The target is a DUF995 domain-containing protein from Alphaproteobacteria, or possibly one domain of it. The site of interest is a set of strands bearing hydrophobic side chains, bordered by loops that offer exposed backbone and both acidic and basic residues.

The target sequence is: MFRTLMITATAVLFSTAAFADPMATRYDNTTVITNAKGEVTKIHYNKDNTFEAMGPQGTMKGTWAITDGTLCLTQTEPAPAADAKPICNPVAEHAVGDKWEMGEGDAKVMIELVAGR

The binder is a nanobody, which starts as: QVQLVESGGGLVQAGDSLTLSCAASGRTISTYDMGWFRQHPGKEREFVASILRIDDDTYYADSVKGRFTISRDDVKNMVYLQMNSLKPEDTAVYYCAAGHTFGGLVYLRRYDYWGQGTQVTVSS

Backbone model:
């Protein structure tokens, strides 16, 4: 009559530096961009790699991708100029309620990640 | 594809004015947002001014606001930078740039087309 000794190996799950999706907090929320003139653009990023933007010049749609640590946006609607290229910027993880800036002078914008759509 | 060629740079005294010109060819600039950037020796290229294709809205870096004026002439396919009250700190290579925006997101974009640059040197 042998008692089976079960040695439980505790698997230490190393939290890999395998980066969580830096866009994850954006999917159910709104990215709000305010320029120096107080004009507001709102962007919805979707998990399926699409986005919609609503701003002073109306609504547009496109696709997004992460390439080499940068967030690249490609406009699809309205139809882009024939030689338009993706617009790429550094991407960082942000939490709801975060505010950060990009640009200089009158080209400076305030960006906020706001809860909800 | 659009090609951009700057001109009008040179050596001037502090307090002087200069007008930079940017001649565009290959395509009309009417569908581009246009900008001026500058690069000081040993530094990254920095934003100076931009003019949007829609309503000709203009934006300026704080360091040049009130002294510099950007304008565009879509018929002549030209962009201008009027630089008044020049300071030694304005010494740089100035670049004309053309880009596209997503409904006014020009502040978050990279410009796709660049000129070769024109040197502006302001002596004290």
């Amino acid at each position: 009559m042998f008692r089976t000794l079960m040695i439980t190996a505790t698997a230490v799950l190393f939290s890999t530096a395998a980066f969580a999706d830096p866009m994850a907090t954006r999917y159910d929320n709104t990215t709000v961009i305010t320029n120096a003139k107080g004009e507001v653009t709102k962007i919805h990023y979707n998990k399926d790699n699409t986005f919609e933007a609503m701003g002073p010049q109306g609504t547009m749609k496109g696709t997004w991708a992460i390439t080499d640590g940068t967030l690249c946006l490609t406009q699809t609607e309205p139809a882009p100029a024939a030689d338009a290229k993706p617009i790429c910027n550094p991407v960082a993880e942000h939490a709801v309620g975060d505010k950060w800036e990009m640009g200089e002078g009158d080209a400076k914008v305030m960006i906020e990640l706001v809860a909800g759509r | 594809q659009v090609q951009l060629v700057e001109s009008g740079g040179g050596l001037v005294q502090a307090g002087d004015s200069l007008t930079l010109s940017c001649a565009a060819s290959g395509r009309t600039i009417s569908t581009y947002d246009m900008g001026w950037f500058r690069q000081h020796p040993g530094k990254e290229r920095e934003f100076v001014a931009s003019i949007l294709r829609i309503d000709d809205d203009t934006y300026y870096a704080d360091s040049v606001k009130g002294r510099f004026t950007i304008s565009r002439d879509d018929v002549k396919n030209m962009v201008y930078l009027q630089m008044n009250s020049l300071k030694p700190e304005d010494t740089a290579v100035y670049y004309c740039a053309a880009g596209h925006t997503f409904g006014g997101l020009v502040y978050l974009r990279r410009y796709d087309y660049w000129g070769q640059g024109t040197q502006v040197t302001v002596s004290s």

Numbering runs sequentially along each chain. All structures and binding changes here are computed by modelling each variant, and none is measured. Each mutant is compared with the parent sequence, meaning the best design up to that point. The starting nanobody has no reliably modelled position on the target.

Y107L, in CDR3, yields a binder predicted to grip the target about as firmly as the parent sequence. Neither the aromatic nor the aliphatic version docks convincingly, so there are no contacts to compare. Tyrosine stays.

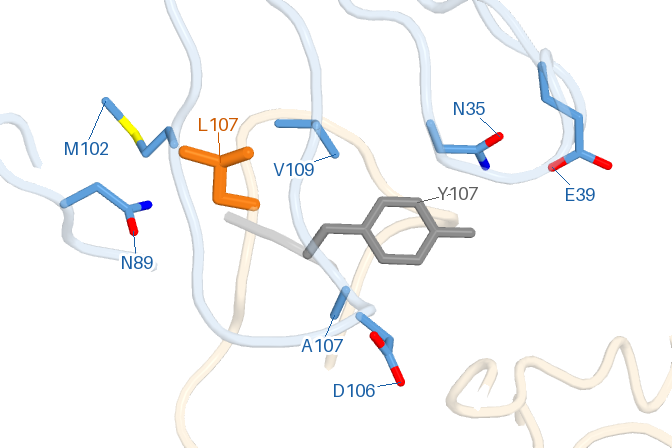
Y107L near target N89, M102 and V109, with the old side chain gray, the new one orange and target residues blue. Throughout, dashed lines are the polar contacts of just the one model drawn; the text follows the consensus of the predictions, so the two can differ.

As a result of R110Q, also in CDR3, predicted affinity increases. A defined complex emerges, in which the glutamine rests against target I87 and hydrogen-bonds to the backbone of target C88. A neutral amide plausibly suits this strand better than the longer, charged arginine. This mutant becomes the parent sequence.

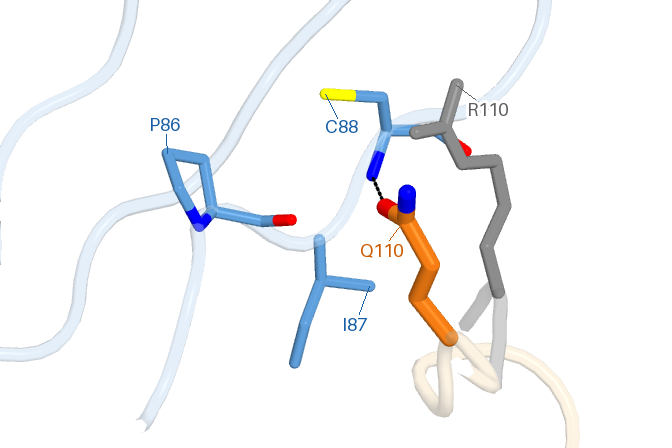
R110Q beside target P86, I87 and C88.

With Q110L, modelled binding deteriorates, and the placement becomes uncertain again. Leucine could in principle lie against target I87, but its side chain cannot hydrogen-bond to C88, which suggests that the polar contact matters. Glutamine is retained.

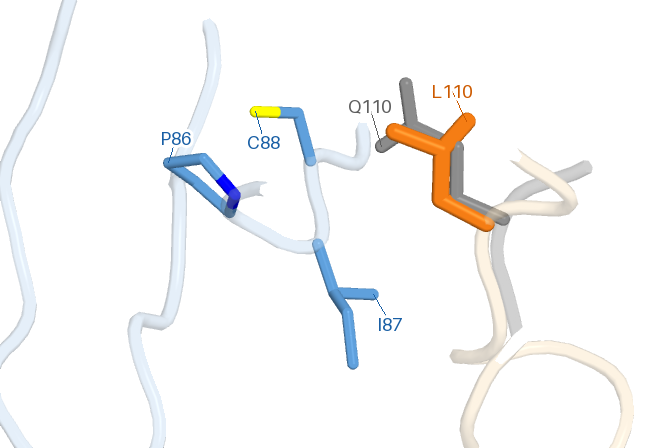
Q110L beside target P86, I87 and C88.

H100R+T101S+F102L+Q110T is predicted to be unfavorable for binding, and leaves no dependable docking. In the parent sequence, H100 hydrogen-bonds to target D83, T101 grazes target I87, F102 lies on target F51, M60, L73, Q75 and I87, and Q110 bonds to the target backbone. With all of these CDR3 residues changed together, none can be singled out, and the set is dropped.

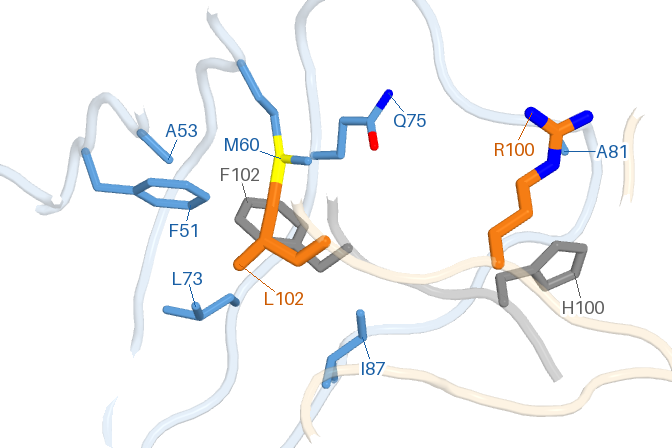
F102L and H100R with target F51, M60, L73, A81 and I87.

Once Y59R+G103Y+L105Y+D112E is made, the binder is expected to grip more loosely than the parent sequence. Previously, Y59 in CDR2 lies against target K37 and D106, while the CDR3 residues G103, L105 and D112 meet target M60 (faintly), T41 and K85, respectively. The added tyrosines may crowd the interface, but the mutant's placement is too uncertain to tell. It is set aside.

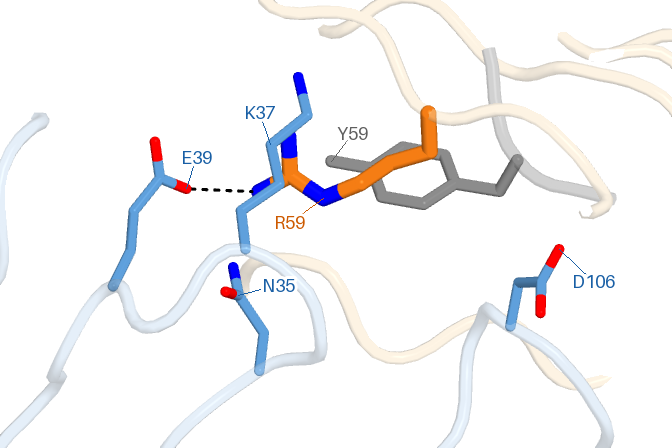
Y59R near target N35, K37, E39 and D106.

R27P+T58L+Y59D+R109L yields a binder predicted to hold the target far less firmly, with no settled docking. In the parent sequence, R27 (CDR1), T58 (CDR2) and R109 (CDR3) only brush the target, whereas Y59 makes substantial contact. An aspartate there could be repelled by target D106, and proline could constrain CDR1, but neither effect is isolated. None of the swaps is kept.

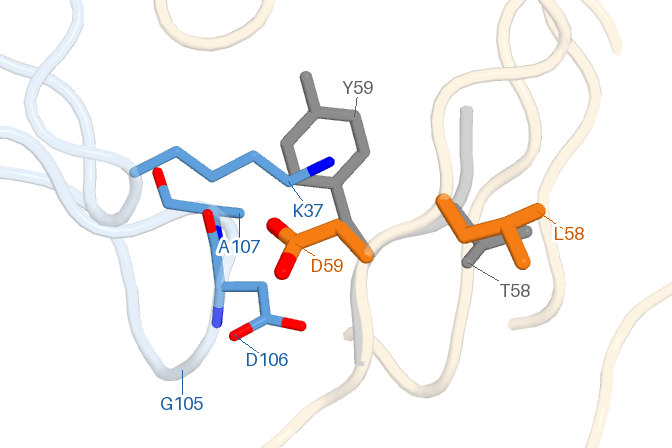
Y59D and T58L near target K37 and D106, with the mutant laid onto the parent sequence's pose.

As a result of G103Q, computed affinity increases greatly. Glycine scarcely reaches target M60, whereas glutamine fits against T41, G55, P56, Q57 and M60 and hydrogen-bonds to the backbone of Q57 and G58. The amide appears to fill vacant space while satisfying the exposed polar groups of this target loop. Binder R27 also settles against target D83. The swap joins R110Q in the parent sequence.

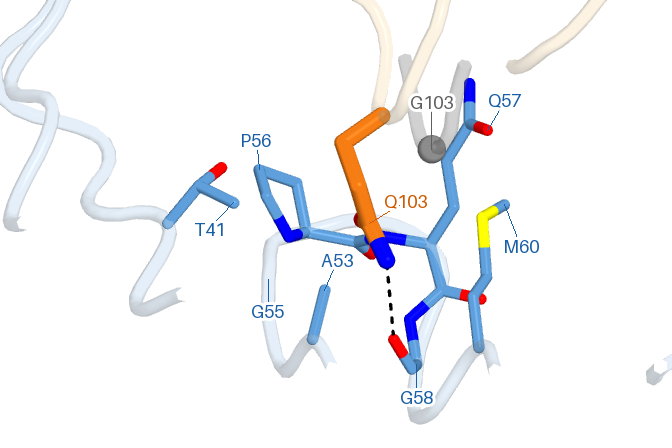
G103Q with target T41, the G55–G58 loop and M60.

With F102L alone, predicted binding deteriorates. The phenylalanine spans target I43, F51, A53, M60 and L73, while leucine reaches only M60 and I87, and binder Q103 slips off target P56 and Q57. In this setting the larger ring seems to cover the hydrophobic patch better and steady its neighbor. The parent sequence is unchanged.

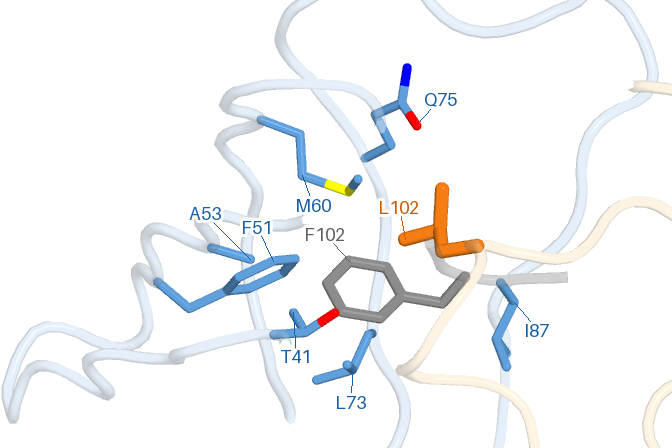
F102L over target F51, A53, M60, L73 and I87.

H100M is strongly unfavorable for modelled binding. Histidine sits against target A84, but methionine merely skims A81 and I87. Binder Q103 also loses target P56, and binder Q110 loses its packing against I87. The compact ring may therefore help to position CDR3 as a whole, and it is retained.

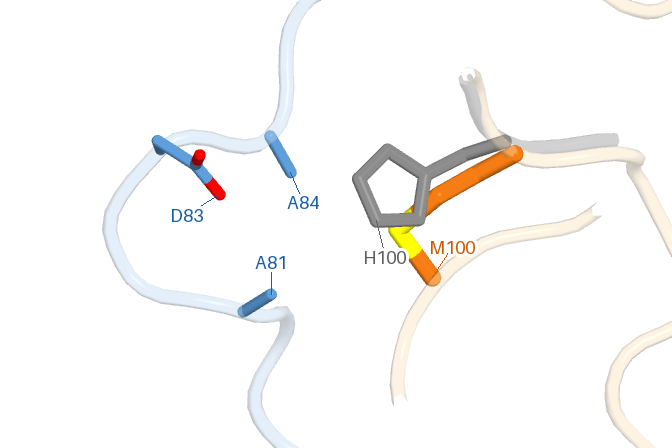
H100M beside target A81, D83 and A84.

Once Y59R is made on its own, the binder is predicted to grip more loosely. Arginine forms a salt bridge with target E39, but gives up the tyrosine's contact with D106 and brings positive charge close to K37. These costs apparently outweigh both the bridge and the new contacts of binder Y107 and Y113 with target N89 and D83. Tyrosine stays.

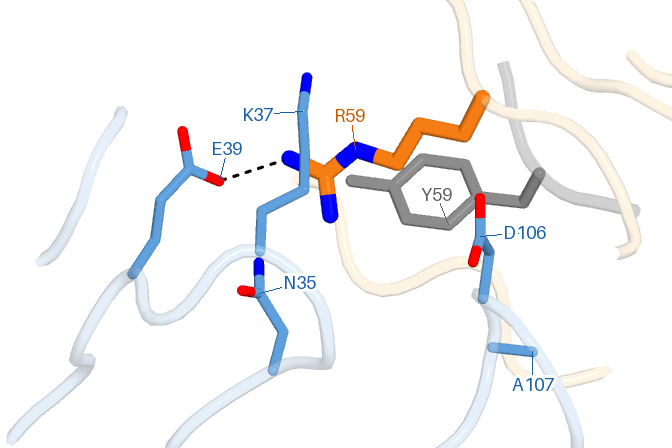
Y59R among target K37, E39 and D106.

Q103F yields a binder expected to grip far less firmly than the parent sequence. The ring still touches target Q57 and M60, but the backbone hydrogen bonds disappear, along with the contacts to T41, G55 and P56. Binder F102 also shifts from target A53 toward I87. Bulk evidently cannot replace the amide, so glutamine remains.

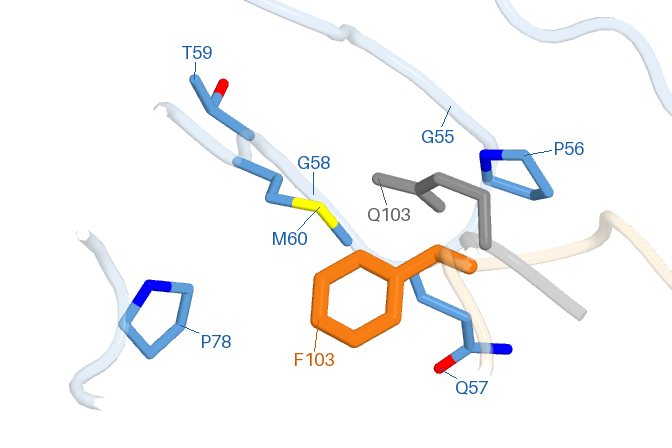
Q103F beside the target's G55–G58 loop and M60.

As a result of T101K, predicted affinity decreases sharply, and the complex is no longer well defined. Threonine makes only glancing contact with target I87, so lost contacts do not explain the drop. Lysine might disturb the shape of CDR3 or be repelled by target K85. The swap is discarded.

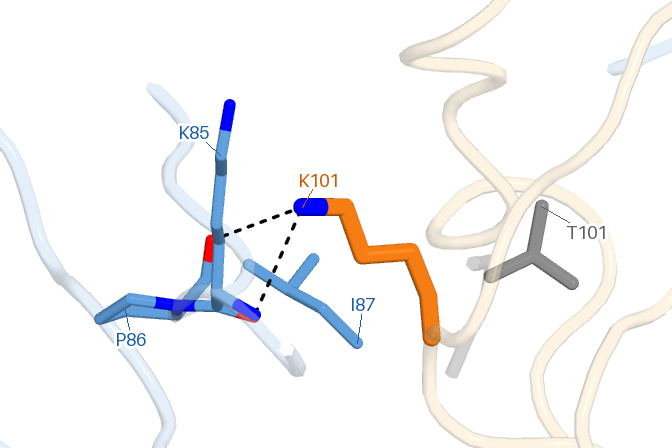
T101K near target K85, P86 and I87.

With Y32R+Y59L+F102L+L108V, computed binding deteriorates greatly, and no reliable docking remains. Each swap alters a contact of the parent sequence: Y32 in CDR1 hydrogen-bonds to target D83, Y59 lies on target K37 and D106, F102 covers the hydrophobic patch, and L108 in CDR3 meets target N89. F102L is already predicted to be costly alone, but the share of the others is unknown. None is carried forward.

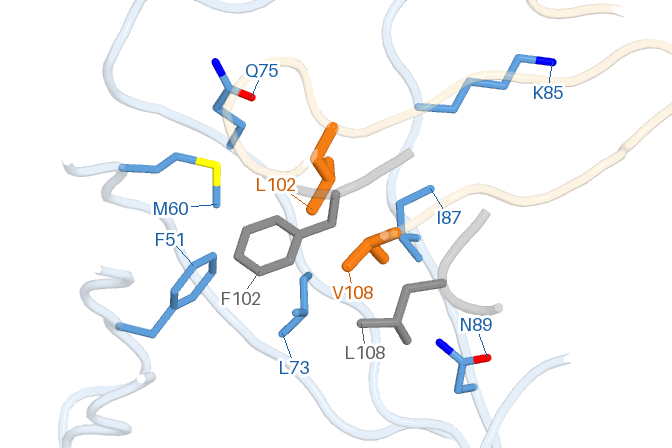
F102L and L108V with target F51, M60, L73, I87 and N89.

Y32E+I54A+Y107W+R109K is predicted to be strongly unfavorable for binding. E32 loses the tyrosine's hydrogen bond to target D83, a poor partner for another acid, and A54 in CDR2 no longer reaches target Q57. W107 keeps target M102 and V109 but loses I111, while K109 remains as peripheral as the arginine. Elsewhere, binder R27, H100 and Q103 shed contacts, and binder E46 approaches the like-charged target E104. The damage is too dispersed to assign, and the parent sequence stands.

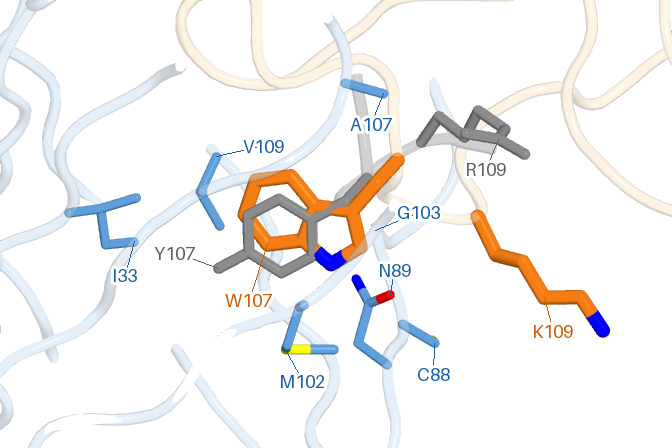
Y107W and R109K with target C88, N89, M102 and V109.

Once T58D+F102L+G104K+R109L is made, the binder is predicted to grip far more tightly than the parent sequence. D58 preserves the backbone hydrogen bond to target K37 and adds a salt bridge to it. In CDR3, where G104 only grazed target Q57, K104 lies along E39, P56 and Q57 and forms a salt bridge with E39. L102 keeps target F51, A53 and M60 but gives up I43 and L73, and L109 has no lasting contact. Binder Q103 loses target P56 but gains a hydrogen bond to the A53 backbone, and binder Y113 comes to rest on target D83. The new charge pairs are a plausible source of the gain, though no swap can be credited individually, and F102L may simply be tolerated. The whole set is kept.

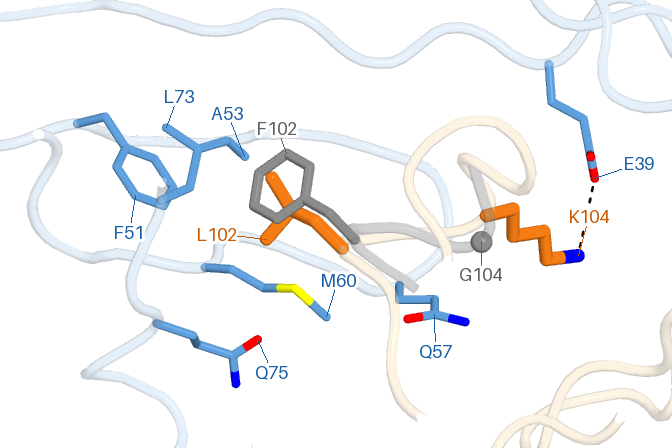
F102L and G104K with target E39, F51, A53, Q57 and M60.

The best design overall is thus T58D+F102L+G103Q+G104K+R109L+R110Q, which has a confidently modelled interface and is predicted to bind far better than the starting nanobody.

Its sequence is: QVQLVESGGGLVQAGDSLTLSCAASGRTISTYDMGWFRQHPGKEREFVASILRIDDDDYYADSVKGRFTISRDDVKNMVYLQMNSLKPEDTAVYYCAAGHTLQKLVYLLQYDYWGQGTQVTVSS

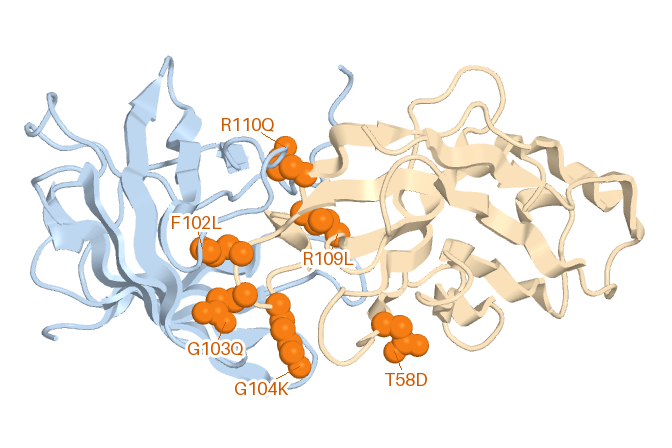
The final complex, with the target pale blue, the binder pale orange and side chains that differ from the start shown as orange spheres.

For this target, the predictions favor a CDR3 that combines hydrophobic packing with hydrogen bonds to exposed backbone. The clearest preferences are for glutamine at binder position 103, facing the target's G55–G58 loop, and at 110, facing target C88. Binder position 102 suits a hydrophobic side chain over target F51, A53 and M60, with phenylalanine preferred in the direct comparison and leucine accommodated in the best design. Binder L105, Y107 and L108 extend the packing across the strands.

Around this core, the models favor binder H100 near target A84, Y32 against target D83, and Y59 against target K37 and D106. Complementary charges, binder D58 for target K37 and binder K104 for target E39, appear helpful, although they are tested only together. The predictions argue against leucine at binder position 110, phenylalanine at 103, methionine at 100 and lysine at 101. They also disfavor arginine at 59, where a new salt bridge comes at the price of lost packing and a nearby like charge.